Scientist: What is the target, and where on it does the binder sit?

Colleague: It is a DUF1476 domain-containing protein from Alphaproteobacteria, and the sequence may be just one domain of it. The site is a helical surface of mixed hydrophobic and charged residues. Every structure and outcome here is a computed prediction, with no binding measurements behind it.

Scientist: The target sequence is MSDIFRQKEAAEEAKAAQDDTRRFRQHVAMMRHFGRMIDEECGRPTTDLAEKLADIAVMHGLKGDVMAQLRPVIDASQVSIAEPRLHELLGQARREAGL

The starting design, a 79-residue minibinder, is MSEKIREEIEDMEENIAELKKFIPIAIAEFLEKSPGLSPKEREEMLEEVIELVNRMPRAIKELEKQIAEKLEEGEEENN

Structure prediction before any mutation:
Amino acid sequence: MSDIFRQKEAAEEAKAAQDDTRRFRQHVAMMRHFGRMIDEECGRPTTDLAEKLADIAVMHGLKGDVMAQLRPVIDASQVSIAEPRLHELLGQARREAGL
Amino acid sequence: MSEKIREEIEDMEENIAELKKFIPIAIAEFLEKSPGLSPKEREEMLEEVIELVNRMPRAIKELEKQIAEKLEEGEEENN
């Protein structure tokens, strides 16, 4: 009785863990795309924000209000993009990452 | 130590634990899917896994550094 139920529970836990890991990879990709898009819109080299935002996703995860979480880093990078446009770029980055 | 600092430390410790867990899971998923992928798809997925393997140890080190800094900050508030 217990062996079959234990195997089924282990399979469900493994699938849930794979789903969590996939979502995490997608969030890292989303941040890379978002940082790249910001740099392109500002007309500057495209690697600095991509790597910084990807590192935030790895170190802290993405929580609740993503824009509020990223605001200090974006402000420190002296970005001159209007808030509504930033939200459009974030939405595009989310779609490119498969979210 | 303040409740805010404690919560920040606990969040960082949880992130470290998740990062340590994700590496073997990503490798296992790659090994499971690899036979069914085209050579191009396999190369792309492998590059993604390598990127995670490279980023995660550095992120863990940085989180451990930030935890140590927050612990010192918390001790100063209590004294």
């Amino acid at each position: 009785m217990s062996d079959i139920f234990r195997q089924k529970e282990a399979a469900e836990e493994a699938k849930a863990a794979q789903d969590d890991t996939r979502r995490f990879r997608q969030h890292v990709a989303m941040m890379r795309h978002f940082g790249r898009m910001i740099d392109e819109e500002c007309g500057r080299p495209t690697t600095d924000l991509a790597e910084k935002l990807a590192d935030i996703a790895v170190m802290h995860g993405l929580k609740g209000d993503v824009m509020a979480q990223l605001r200090p880093v974006i402000d420190a990078s002296q970005v001159s993009i209007a808030e509504p446009r930033l939200h459009e770029l974030l939405g595009q980055a989310r779609r490119e990452a498969g979210l | 130590m303040s409740e805010k600092i404690r919560e920040e430390i606990e969040d960082m410790e949880e992130n470290i634990a998740e990062l340590k867990k994700f590496i073997p899971i990503a490798i296992a998923e790659f090994l499971e899917k690899s036979p069914g992928l085209s050579p191009k798809e396999r190369e792309e997925m492998l590059e993604e896994v390598i990127e995670l393997v490279n980023r995660m140890p550095r992120a863990i080190k940085e989180l451990e550094k930030q935890i140590a800094e927050k612990l010192e900050e918390g001790e100063e508030e209590n004294n």

What does Glu51Asp, in the binder's second helix, do in the first round?

Colleague: Predicted affinity rises sharply, making this the best design so far. The starting design has no reliable pose, whereas this one settles on the target. The contacts don't explain why: the shorter Asp51 keeps its negative charge and lies near the target's own Glu51, which should repel it.

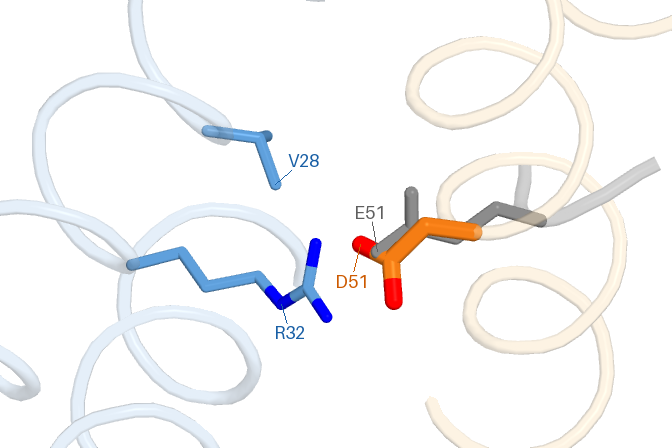
Binder swap Glu51Asp near target Val28 and Arg32, with the old side chain gray, the new one orange and target residues blue. In every panel, a dashed line is a polar contact in that particular model; a bond that most other predictions lack is treated as absent in the text.

Scientist: With Asp51 in place, what about Leu52Gly next door?

Colleague: It is a far poorer predicted binder, so Leu52 stays. The leucine rests against target Phe24, Arg25 and Val28, while glycine makes no lasting contact. Binder Asp51 gains a salt bridge to target Arg32, but binder Glu48 stops packing against Arg25, and binder Arg55 loses a backbone hydrogen bond. Glycine probably leaves a hydrophobic gap and may loosen the helix too.

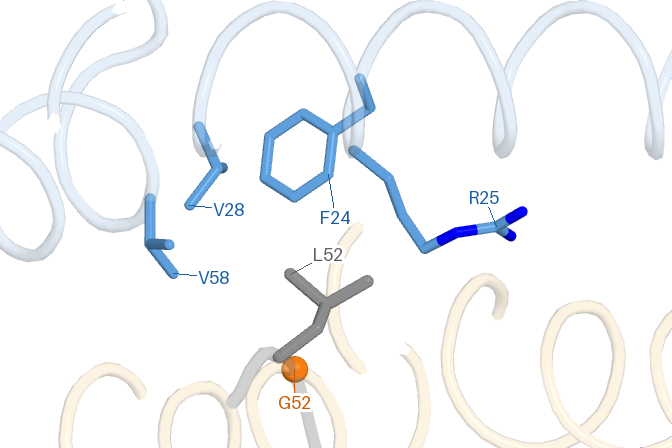
Leu52Gly with target Phe24, Arg25, Val28 and Val58.

Scientist: And Glu48Tyr, a turn earlier in that helix?

Colleague: Predicted affinity falls steeply, and the swap is dropped. Binder Glu48 lies against target Arg25 and Ala29 and forms a salt bridge with that arginine. With tyrosine, no dependable pose emerges. A bulky neutral ring presumably cannot replace the charge pairing.

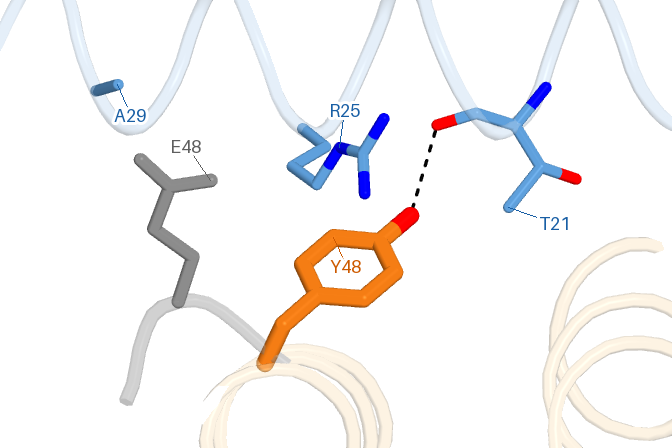
Glu48Tyr with target Thr21, Arg25 and Ala29.

Scientist: The next round pairs Arg55Glu with Ala59Ile, both in the second helix.

Colleague: That design is predicted to bind far worse, and neither swap is kept. Binder Arg55, although close to the positive target Arg32, forms salt bridges with target Glu51 and Asp55, hydrogen-bonds to the Glu51 backbone and packs against Ala54, Asp55 and Val58. Binder Ala59 also touches Val58. The variant has no trustworthy pose. Charge reversal beside those acids is a likely cause, but the larger isoleucine could contribute.

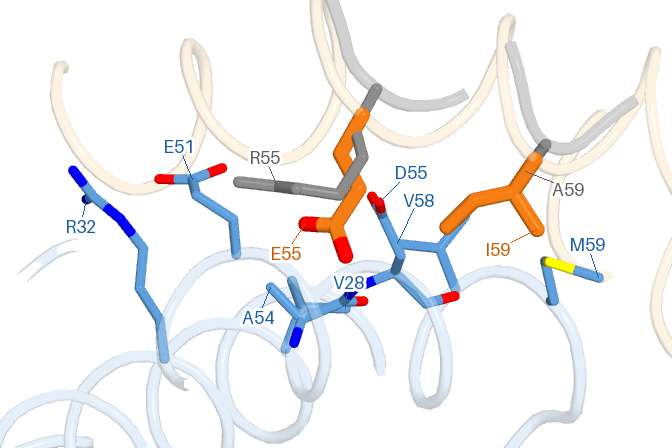
Arg55Glu and Ala59Ile, laid onto the earlier design's pose, with target Val28, Arg32, Glu51, Ala54, Asp55, Val58 and Met59.

Scientist: How about Arg55Tyr with its neighbor Met56Val?

Colleague: Again predicted affinity falls a long way, so both are set aside. The binder's placement becomes uncertain. Tyrosine cannot make arginine's salt bridges, and valine, short and less suited to a helix, may not reach target Phe24 as Met56 does. Either change could be responsible.

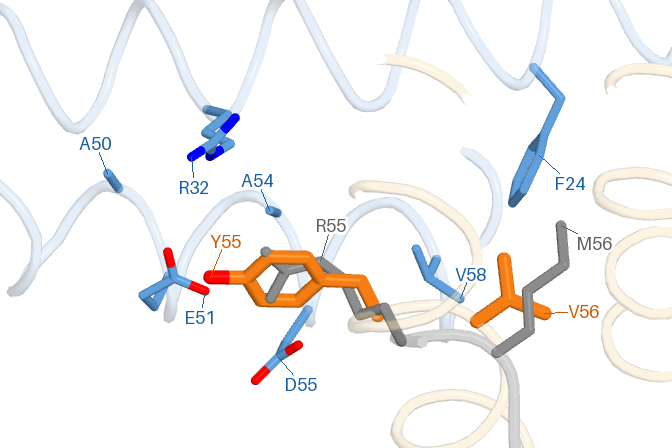
Arg55Tyr and Met56Val, laid onto the earlier design's pose, with target Phe24, Arg32, Ala50, Glu51, Ala54, Asp55 and Val58.

Scientist: What comes of Glu29Pro, in the first helix, together with Asp51Asn?

Colleague: This is a poorer predicted binder, and it isn't carried forward. Binder Glu29 has a salt bridge to target Arg25, whereas proline only grazes target Gln18 and tends to disrupt helices. Asn51 sheds the repulsion from target Glu51 and leans on Arg32. The lost salt bridge may outweigh that relief, though the two effects can't be separated.

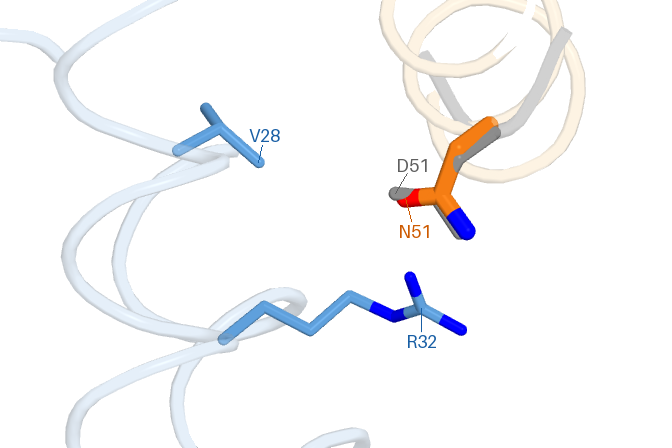
Asp51Asn with target Val28 and Arg32.

Scientist: And Glu29Lys combined with Met56Arg?

Colleague: Predicted affinity falls heavily, so the design with only Glu51Asp remains the best so far. No convincing pose is found. Lysine would put a positive charge where Glu29 pairs with target Arg25, and arginine would put another where Met56 meets target Phe24. Both are plausible culprits.

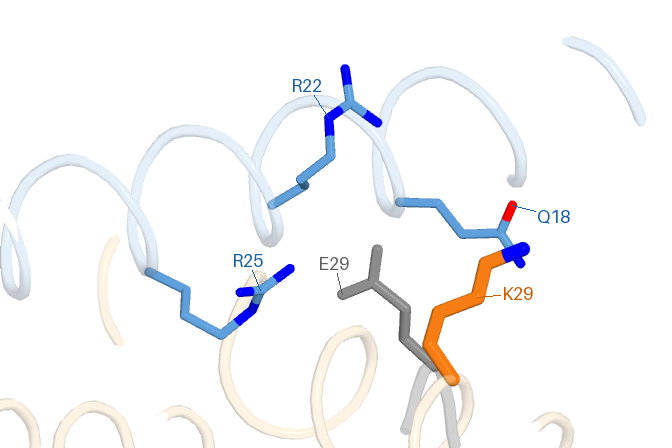
Glu29Lys, laid onto the earlier design's pose, with target Gln18, Arg22 and Arg25.

Scientist: What does Arg55Glu do by itself?

Colleague: It is predicted to bind far worse and is discarded. This swap alone is enough to lose a well-defined pose, without any help from Ala59Ile. The likely reason is that attraction to target Glu51 and Asp55 turns into repulsion.

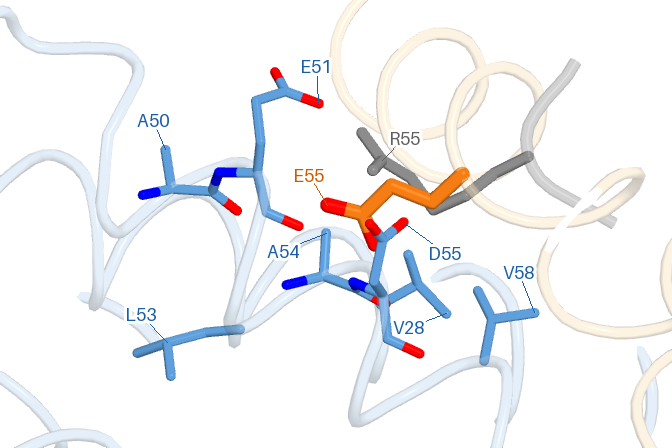
Arg55Glu, laid onto the earlier design's pose, with target Val28, Ala50, Glu51, Leu53, Ala54, Asp55 and Val58.

Scientist: What about Asp11Asn, early in the first helix?

Colleague: Predicted affinity is essentially unchanged, and Asp11 stays. Its salt bridge to target Lys63 disappears, with asparagine finding no regular partner, while binder Asp51 picks one up with target Arg32. Either these offset each other or the Lys63 pairing matters little.

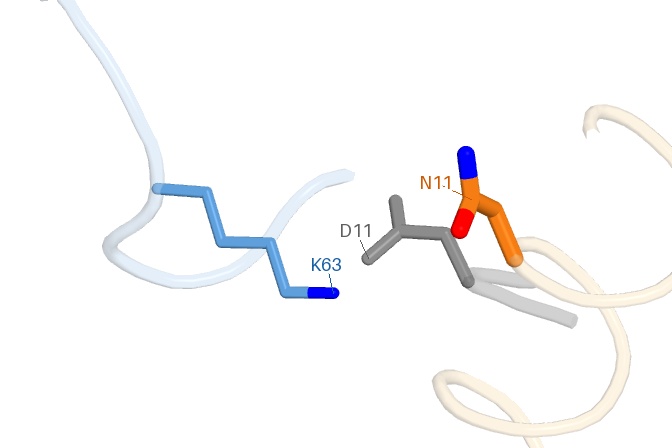
Asp11Asn with target Lys63.

Scientist: Then come Lys21Ile and Phe22His, side by side in that helix.

Colleague: The pair gives a better predicted binder, now the best design so far. Binder position 21 has no consistent contact before or after. His22 keeps phenylalanine's packing against target Asp20, Thr21 and Phe24 and adds a hydrogen bond to Thr21. A polar ring seems suited to this partly polar patch, although neither swap appears alone. Elsewhere, binder Asp51 gains the Arg32 salt bridge and binder Ala59 loses touch with target Val58.

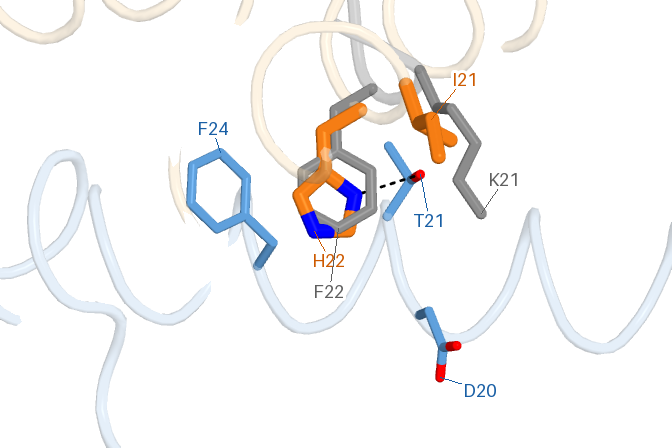
Phe22His and Lys21Ile with target Asp20, Thr21 and Phe24.

Scientist: On that background, what do Met12Leu and Gln66Leu do, one in each helix?

Colleague: Predicted affinity rises, and both join the best design so far. Met12 has no stable contact, but Leu12 packs against target Met59. Gln66 only brushes target Met59 and His60, and Leu66 holds no contact at all. Binder Ala59 now reaches Met59 as binder Leu63 leaves it, and binder Glu48 loses its packing against target Arg25 and Ala29. Rearranged hydrophobic contact around Met59 may explain the gain, but the credit belongs to the pair.

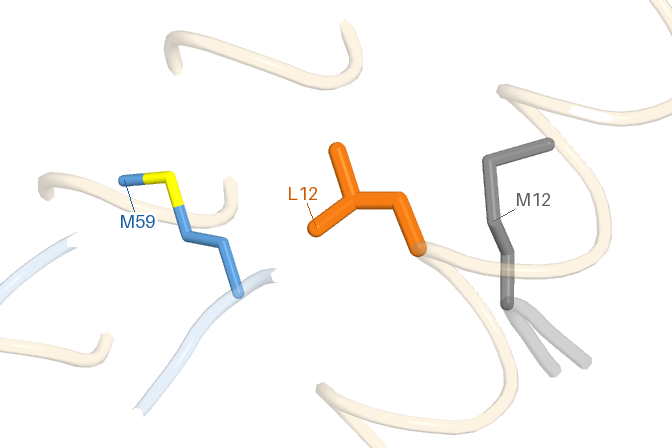
Met12Leu with target Met59.

Scientist: What about Glu7Lys, near the binder's amino terminus?

Colleague: It is predicted to bind about equally well and isn't adopted. Neither side chain keeps any contact with the target, which is probably why even a charge reversal makes so little difference.

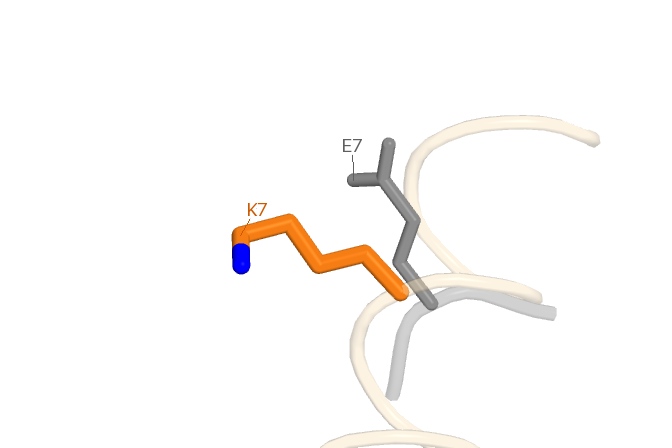
Glu7Lys, with no target residue close enough to be drawn.

Scientist: How does Ile25Glu in the first helix fare alongside Ile50Val in the second?

Colleague: Predicted affinity falls sharply, and the pair is dropped. Binder Ile25 nestles against target Ala17, Gln18 and Thr21, while glutamate keeps only Thr21. Position 50 stays off the interface with either residue. Binder Asp11 regains its salt bridge to target Lys63, and binder Arg55 loses its backbone hydrogen bond. Losing the isoleucine's packing looks like the main cost.

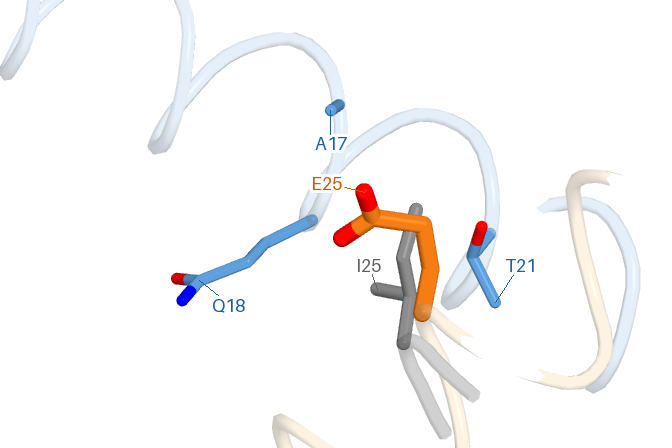
Ile25Glu with target Ala17, Gln18 and Thr21.

Scientist: And Ile25Glu with the adjacent Ala26Thr?

Colleague: That is a much poorer predicted binder, also left behind. Here the pose itself is unreliable. Binder Ala26 lightly touches target Thr21 and Arg25, so a branched threonine might crowd the spot or weaken the helix, on top of the loss of Ile25.

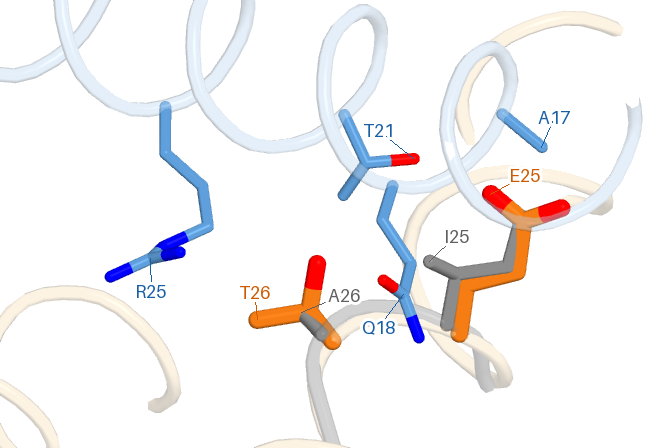
Ile25Glu and Ala26Thr, laid onto the earlier design's pose, with target Ala17, Gln18, Thr21 and Arg25.

Scientist: What if Ile25Glu comes with Asp11Glu?

Colleague: The design is predicted to bind far worse, so neither is kept. Asp11 has no steady partner in the best design so far, and the longer Glu11 packs against target His60, hydrogen-bonds to it and forms a salt bridge with Lys63. Yet Glu25 again touches only target Thr21, and the new contacts apparently cannot compensate.

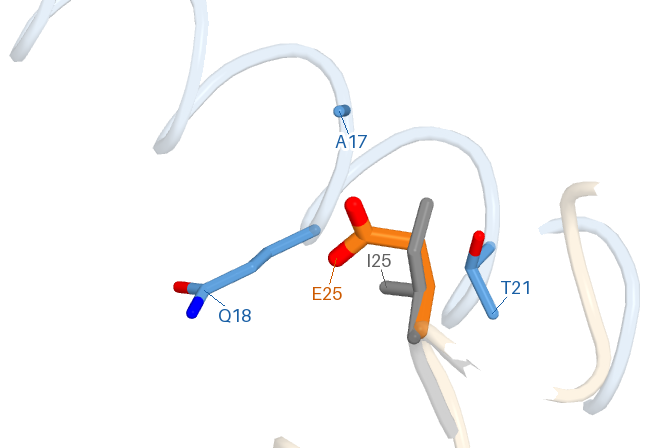
Ile25Glu with target Ala17, Gln18 and Thr21.

Scientist: And Ile25Glu with Glu72Ala, far along the second helix?

Colleague: Predicted affinity falls a long way, leaving the best design so far unchanged. Position 72 is clear of the target either way, and Glu25 retains just Thr21. Salt bridges appear from binder Asp11 to target Lys63 and from binder Arg58 to target Glu51, without rescuing it. Ile25Glu never appears alone, but its poor showing with every partner strongly suggests that this position needs hydrophobic packing.

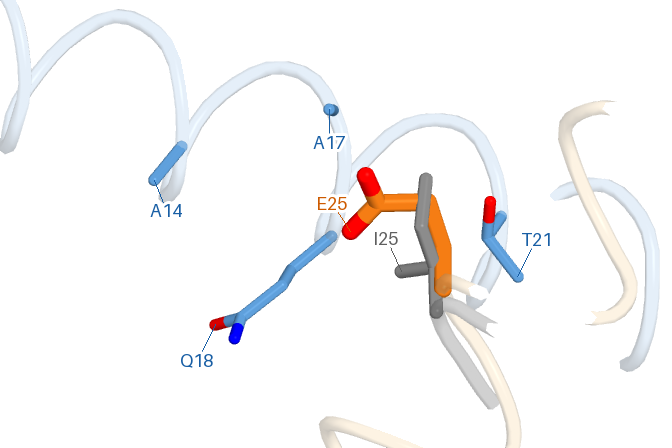
Ile25Glu with target Ala14, Ala17, Gln18 and Thr21.

Scientist: Which design is best overall?

Colleague: The one carrying Met12Leu, Lys21Ile, Phe22His, Glu51Asp and Gln66Leu. It has a confidently modelled interface and is predicted to bind far better than the start. Its sequence is MSEKIREEIEDLEENIAELKIHIPIAIAEFLEKSPGLSPKEREEMLEEVIDLVNRMPRAIKELEKLIAEKLEEGEEENN

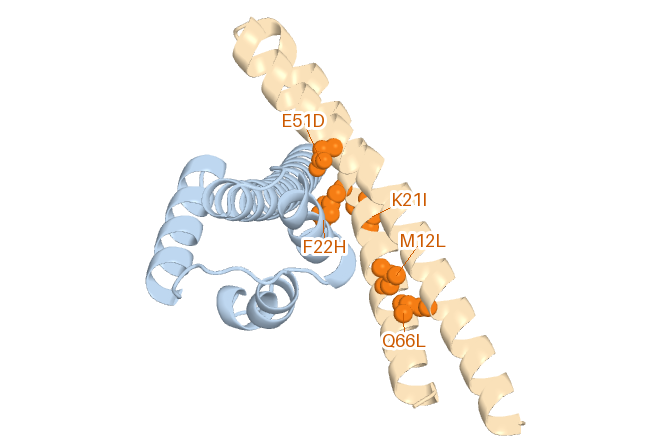
The whole final complex, with the target pale blue, the binder pale orange and side chains that differ from the start as orange spheres.

Scientist: So what does this target want from a binder?

Colleague: The predictions favor hydrophobic packing flanked by matched charges. Binder Leu52 covers target Phe24 and Arg25, and Ile25 covers Ala17, Gln18 and Thr21. His22 offers a ring that also hydrogen-bonds to Thr21, and Leu12 and Ala59 meet target Met59. Binder Asn15, Leu19 and Glu62 add contacts, but are never varied.

For charge, the predictions favor arginine at binder position 55, facing target Glu51 and Asp55, with Arg58 also pairing with Asp55. They favor acids at 29 and 48 toward target Arg25, and aspartate over glutamate at 51, beside Arg32.

They argue against an acid at binder position 55, glycine at 52 and tyrosine at 48. On evidence from paired swaps only, they also discourage glutamate at 25 and giving up Glu29 or Met56. Extra salt bridges elsewhere don't appear to make up for lost hydrophobic packing.